The target is a CheW-like domain-containing protein from Gammaproteobacteria, possibly just one domain of it: MNTQWVNFEIAGEDYCLTVDDIQEILNYETPTPVPGSSPEVTGILNVRGEVVTVLSGRRLLDLKEKEPETAWRIITMQSHGVYYGLIVDGVNEMIEINLDKLETAPSTGAVSTSELILGTYHHKDRLIIALDLSRYVEFA

The starting binder is a nanobody (VHH), numbered sequentially along its chain: QVQLVESGGALVQPGGSLRLSCAASGFTSRNVILRWYRQAPGKEREWVAGMAVRLGVTSYEDSVKGRFTISRDDARNTVYLQMNSLKPEDTAVYYCNVESDGNYWGQGTQVTVSS

Backbone model:
């Protein structure tokens, strides 16, 4: 079965999330810090009256930090009644993925990071890492 | 009920521009995927471009990248295909396809690029 995904970039690598999981894609704005929050949490934003917990994609995936750039976006999602956002370096395109062609996730080293990876997909000459962030909300 | 209405097909000179419209309504799903396909005489239907309408994220077939642009009108539930720098090989019947709770097709609109 073919499904639609949004391809985005973090630290020069390609990732994707299913369109069905995404609420909206926002331009980056600096979240308000929350004392005592988990390391991957950058802060919170108010999006049309809803409090959204914003995660750094780089921190979540153990990738090198960088200062914000104009191309940065926040992909918002809702899972189990919780609104959260993921900071990404940029949104590229919509892609169609045949779920039967997702391959077992390659080892990237960190075990906790691998729990968020649904699989990998070769699109043209690129390797794209499909994420499932619902498991993150279950731990938070 | 799902309704798709394409419009905007015309005869145009090479190098010219044309804007196609696809008005889509009657869907219950929030995640409407709209695609443009085209079919030239004697050829199979081919994908041209697509959009996740709610998110505004697009994709394009390589031969049209940089020349064709999908956009949407938030107020009218209409998606457009702006076609610039048209070539004779762009001549085809263009179809709007919508994927939501089912897979739906419009009747097509003829685009002819002829010198």

The site on the target combines strand residues (Gln4, Val6, Gln23 to Ile25, Val91 to Met94) with helical Val19 and Asp20 and nearby loops. From the binder's CDR1, Asn31 and Ile33 reach target Val19, Asp20, Gln4 and Met94. In CDR2, Arg54 and Leu55 engage the stretch around target Ile22, Val57 rests on the strands, and Thr58 pairs its backbone with that of target Met94. Framework Asp62 forms a salt bridge with target Lys124, which also lies near the binder's like-charged Lys65.

All structures and binding effects described here come from computation rather than measurement. Each trial is compared with the parent, the best design up to that point.

## Trial 1: position 33

I33A is predicted to weaken binding greatly. In the parent, Ile33 of CDR1 lies against target Gln4 and Met94, whereas the alanine variant has no reliable docking. A lone methyl group probably leaves too much of that space empty.

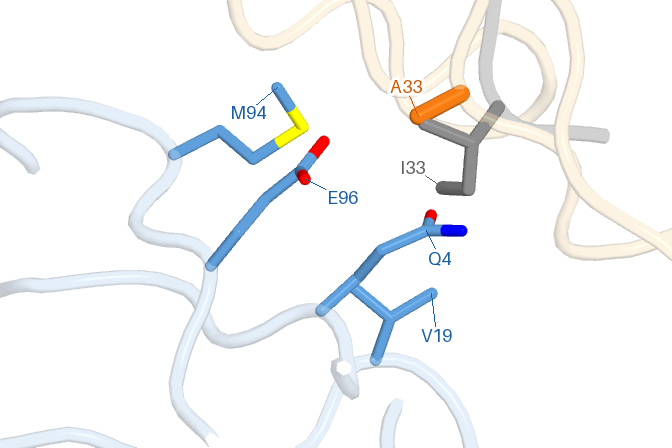
I33A near target Gln4, Val19, Met94 and Glu96, with the old side chain gray, the new one orange and the target's residues blue. The close-ups each come from a single predicted structure, whose polar contacts are dashed; the text follows the consensus of the predictions, so the two can differ.

## Trial 2: positions 50 and 99

G50W+E99H comes out far behind in the prediction. Gly50 in CDR2 only grazes target Met94, and Glu99 in CDR3 has no consistent partner here. The variant's placement is uncertain. Tryptophan may crowd a spot that previously held no side chain, but its effect cannot be separated from the loss of the carboxylate.

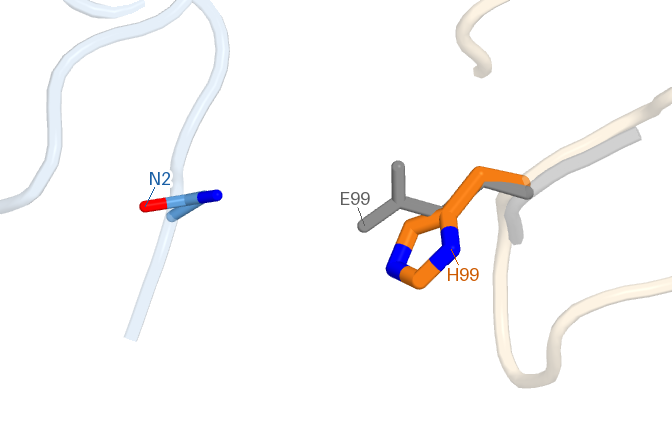
E99H near target Asn2, with the variant laid onto the parent's pose.

## Trial 3: position 57

V57Y is predicted to weaken binding sharply. Val57 of CDR2 nestles among target Val6, Val91, Glu93 and Met94, and no dependable complex emerges with tyrosine. The niche appears to suit a compact aliphatic group and to lack room for an aromatic ring.

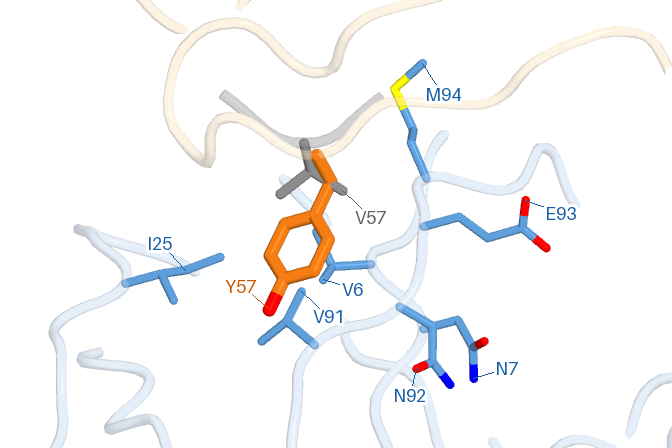
V57Y on the parent's pose, among target Val6, Ile25, Val91, Glu93 and Met94.

## Trial 4: position 100

S100A is predicted to strengthen binding, and the variant becomes the parent. Neither serine nor alanine at this CDR3 position keeps a contact with the target, so the contacts do not explain the gain.

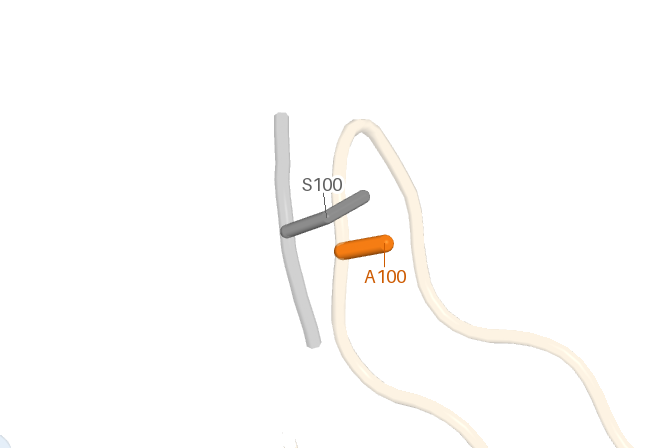
S100A, with no target residue close enough to be drawn.

## Trial 5: positions 30 and 59

With R30T+S59I, the design falls far behind in the prediction. In the parent, Arg30 of CDR1 hydrogen-bonds to target Gln23, and Ser59 of CDR2 sits against target Met94. The variant cannot be placed with confidence. Threonine may be too short to reach Gln23, or branched isoleucine too bulky beside Met94.

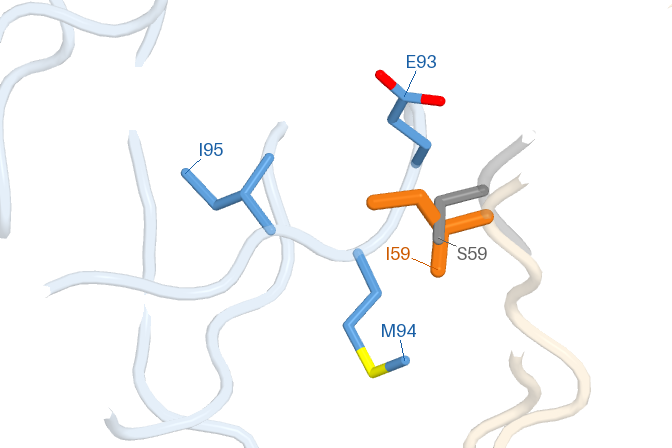
S59I beside target Glu93, Met94 and Ile95.

## Trial 6: positions 35 and 54

R35L+R54G is predicted to weaken binding severely, leaving no well-defined complex. Arg35 of CDR1 merely brushes target Gln4, but Arg54 of CDR2 hydrogen-bonds to the target backbone at Val19, Ile22 and Gln23. A guanidinium group is well suited to exposed carbonyls, and glycine has no side chain to offer them. That loss is the likelier cause, though the pair does not isolate it.

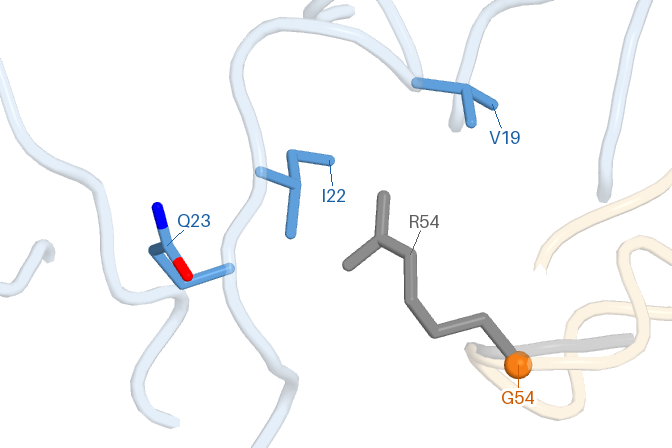
R54G on the parent's pose, near target Val19, Ile22 and Gln23.

## Trial 7: positions 31 and 33

The CDR1 pair N31Y+I33P comes out far behind in the prediction, with no settled binding mode. It removes both the Asn31 amide, which hydrogen-bonds to target Asp20, and the Ile33 side chain that covers target Gln4 and Met94. Tyrosine's bulk or proline's constraint on the backbone could also disturb the loop.

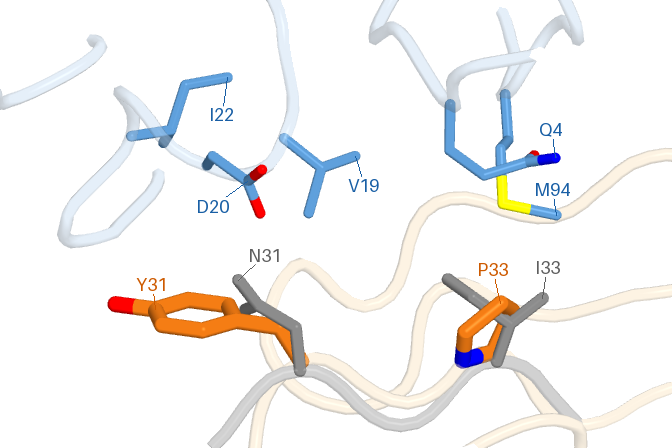
N31Y+I33P on the parent's pose, facing target Gln4, Val19, Asp20, Ile22 and Met94.

## Trial 8: position 32

V32P leaves predicted binding essentially unchanged, and the parent is retained. Neither residue makes a lasting contact with the target. CDR1 seems able to accommodate proline here, between two residues that do touch it.

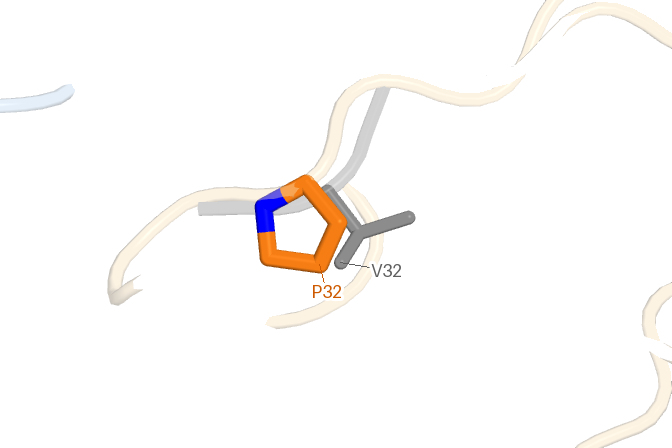
V32P, with no target residue near enough to be shown.

## Trial 9: positions 31 and 59

N31G+S59V is predicted to weaken binding greatly, and its docking is unreliable. Glycine gives up the hydrogen bond from Asn31 to target Asp20, while valine puts a branched group where Ser59 meets target Met94. The result echoes trials 5 and 7, but neither position has been changed alone, so the cause remains open.

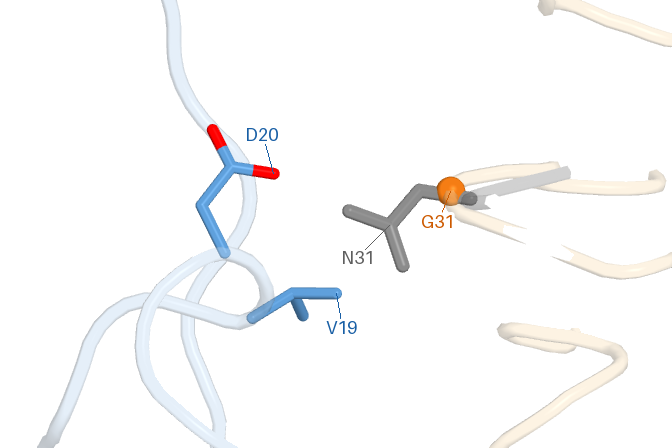
N31G on the parent's pose, near target Val19 and Asp20.

## Trial 10: positions 51 and 58

M51F+T58I lands far behind in the prediction, without a trustworthy pose. In CDR2, Met51 only skims target Met94, while Thr58 hydrogen-bonds to it backbone to backbone. Isoleucine could in principle keep that bond, so the contacts give no direct explanation. Either replacement might distort the segment that presents this backbone.

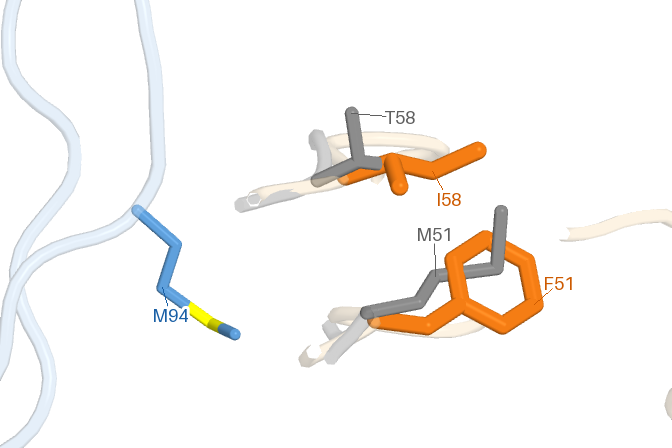
M51F+T58I near target Met94.

## Trial 11: positions 32 and 35

V32P+R35L comes out ahead in the prediction and becomes the parent. Pro32 stays clear of the target, and position 35 trades arginine's faint contact with target Gln4 for leucine's faint contact with target Met94. Elsewhere, binder Arg30 gains a hydrogen bond to the backbone of target Asp20, and binder Arg54 loses its bond to the Val19 backbone.

Because V32P alone made little difference, the gain points to Leu35, by itself or together with the proline. An uncharged aliphatic side chain may be easier to house near methionine. The result also adds to the suspicion that R54G drove the loss in trial 6.

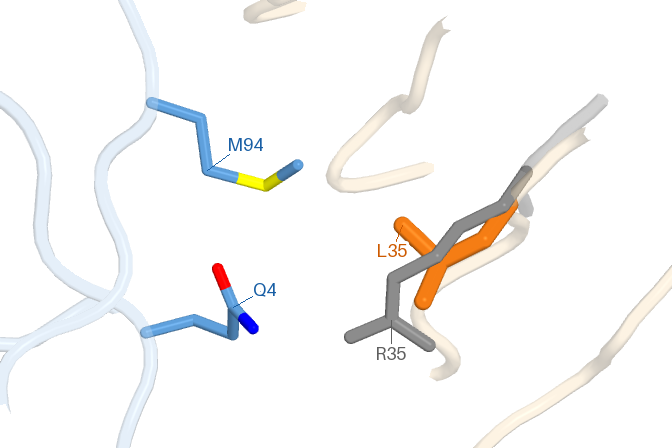
R35L near target Gln4 and Met94.

## Trial 12: positions 30 and 33

R30Y+I33T is predicted to strengthen binding, and both replacements are carried forward. Where Arg30 bonded to the backbone of target Asp20, Tyr30 lies against target Gln23 and hydrogen-bonds to it. Thr33 keeps isoleucine's contacts with target Gln4 and Met94, also touches Val19 and Asn2, and hydrogen-bonds to Asn2.

Neighboring binder residues gain too. The Asn31 backbone bonds to target Asn2, Leu55 reaches target Ile25, and Ser59 bonds to the backbone of target Met94. Threonine plausibly preserves the branched shape that alanine lacked while adding a useful hydroxyl, although the credit cannot be divided between the two replacements.

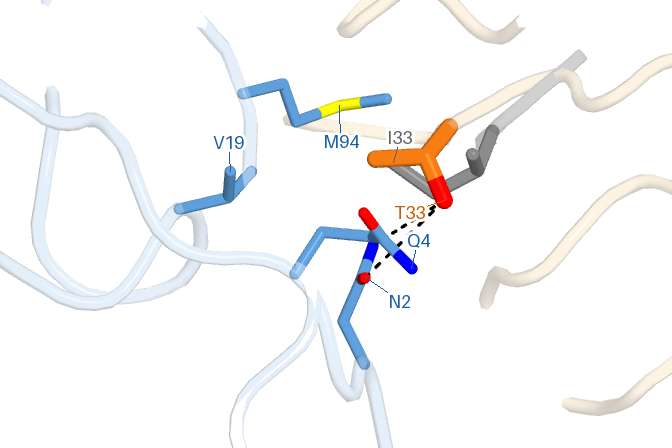
I33T among target Asn2, Gln4, Val19 and Met94.

## Trial 13: position 35

L35Y comes out far behind in the prediction. Leu35 lightly touches target Gln4 and Met94, whereas tyrosine hydrogen-bonds to Gln4. Binder Asn31 also regains its bond to target Asp20, and binder Arg54 its bonds to the Val19 and Ile22 backbone. However, Tyr30 loses its hold on target Gln23, and the Asn31 backbone releases target Asn2. The larger ring probably nudges CDR1 out of position, at a cost that the added hydrogen bonds do not repay.

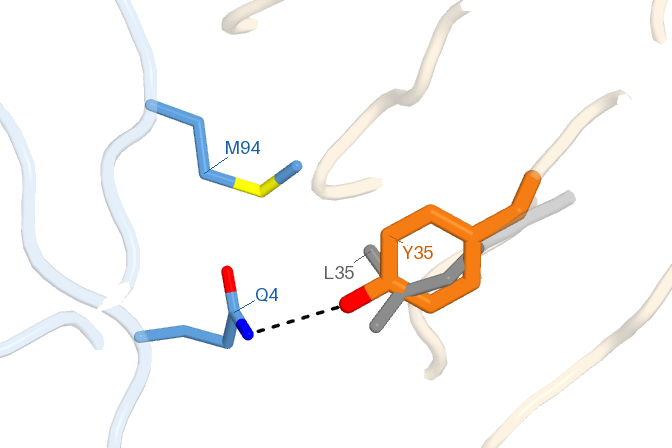
L35Y near target Gln4 and Met94.

## Trial 14: positions 30 and 99

Y30S+E99K is predicted to weaken binding sharply, and no clear docking remains. Serine removes the ring that meets target Gln23. In this parent, Glu99 of CDR3 hydrogen-bonds to both the side chain and the backbone of target Thr3, and lysine reverses its charge and cannot accept such bonds through its side chain. Either loss could account for the result.

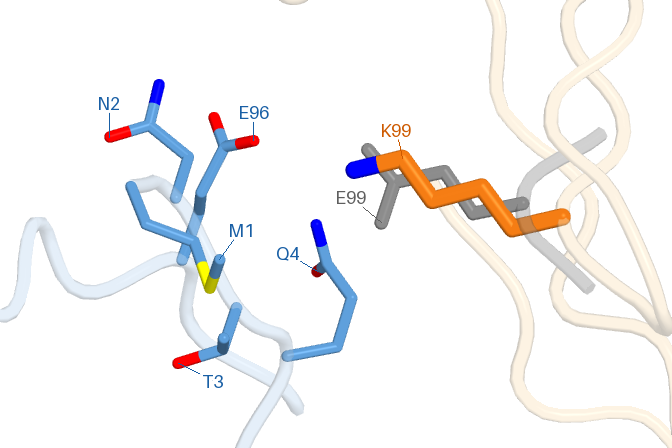
E99K near target Met1, Asn2, Thr3, Gln4 and Glu96.

## Trial 15: position 59

S59D comes out behind in the prediction. Aspartate still touches target Met94 but loses serine's hydrogen bond to its backbone, and it now lies against target Glu93, where the like charges may repel. Binder Ala52 gains contact with target Val19, while Asn31 and Thr33 both lose target Asn2. Taken with the isoleucine and valine variants, this suggests that a small, neutral hydroxyl side chain fits best.

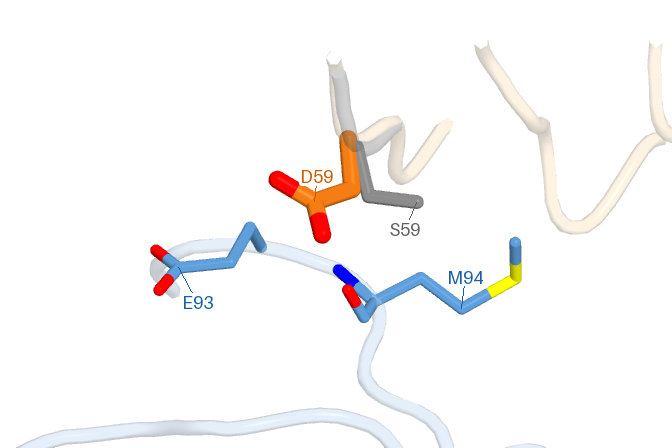
S59D beside target Glu93 and Met94.

## Trial 16: position 52

A52W is predicted to weaken binding greatly. Ala52 of CDR2 sits just within reach of target Val19 and Met94, and the tryptophan variant finds no convincing pose. Alanine's light contact probably marks a narrow gap that cannot take an indole ring.

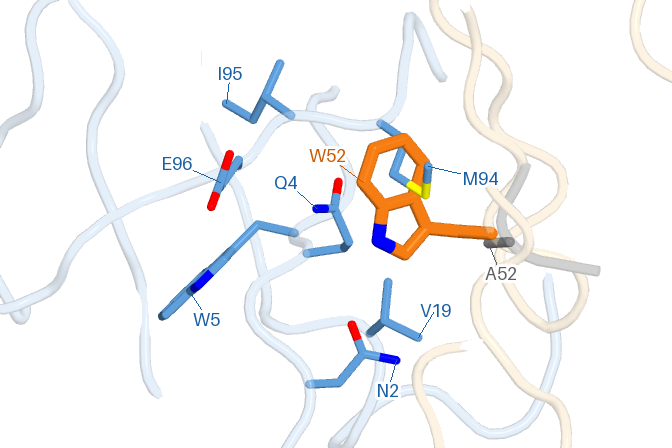
A52W on the parent's pose, near target Asn2, Gln4, Val19, Met94 and Glu96.

## The resulting design

The best design is the one from trial 12, which carries R30Y+V32P+I33T+R35L+S100A and comes out far ahead of the start in the prediction, with a confidently modelled interface.

Its sequence is: QVQLVESGGALVQPGGSLRLSCAASGFTSYNPTLLWYRQAPGKEREWVAGMAVRLGVTSYEDSVKGRFTISRDDARNTVYLQMNSLKPEDTAVYYCNVEADGNYWGQGTQVTVSS

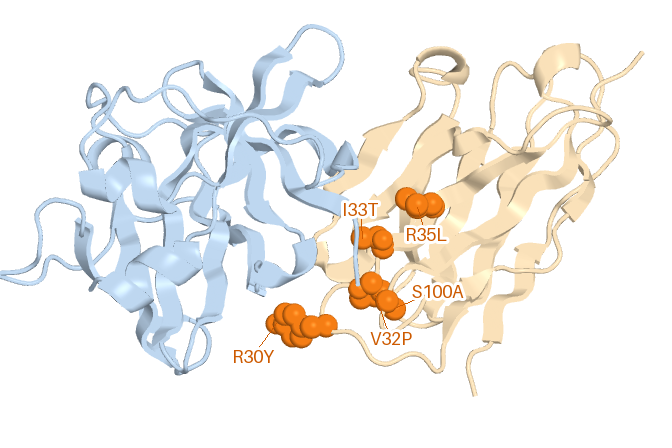
The whole final complex, with the target pale blue, the binder pale orange and the side chains that differ from the start as orange spheres.

## What the target wants

The predictions favor compact side chains around target Met94. On the binder, these are valine at 57, a small branched residue such as threonine at 33, leucine at 35 and serine at 59, with the Thr58 backbone paired to the target strand. Alanine at 100 is also favored, for reasons the contacts leave unclear.

Around this center, the modelled interface relies on groups that suit the target's amides, hydroxyls and exposed backbone. Binder Tyr30 and Arg54 engage target Gln23, while Asn31 bonds to target Asn2 and the Val19 and Ile22 backbone. Binder Glu99 meets target Thr3, Asp62 pairs with target Lys124, and Leu55 covers target Ile22, Glu24 and Ile25. The preferences at 30, 31, 54 and 99 rest on paired replacements, while Leu55 and Asp62 are untested.

The predictions disfavor large aromatic rings at binder positions 35, 52 and 57, and possibly at 50 and 51. They also disfavor shrinking position 33 to alanine or putting a negative charge at 59, beside target Glu93. A new hydrogen bond seems worthwhile here only if the rest of the interface can stay in place.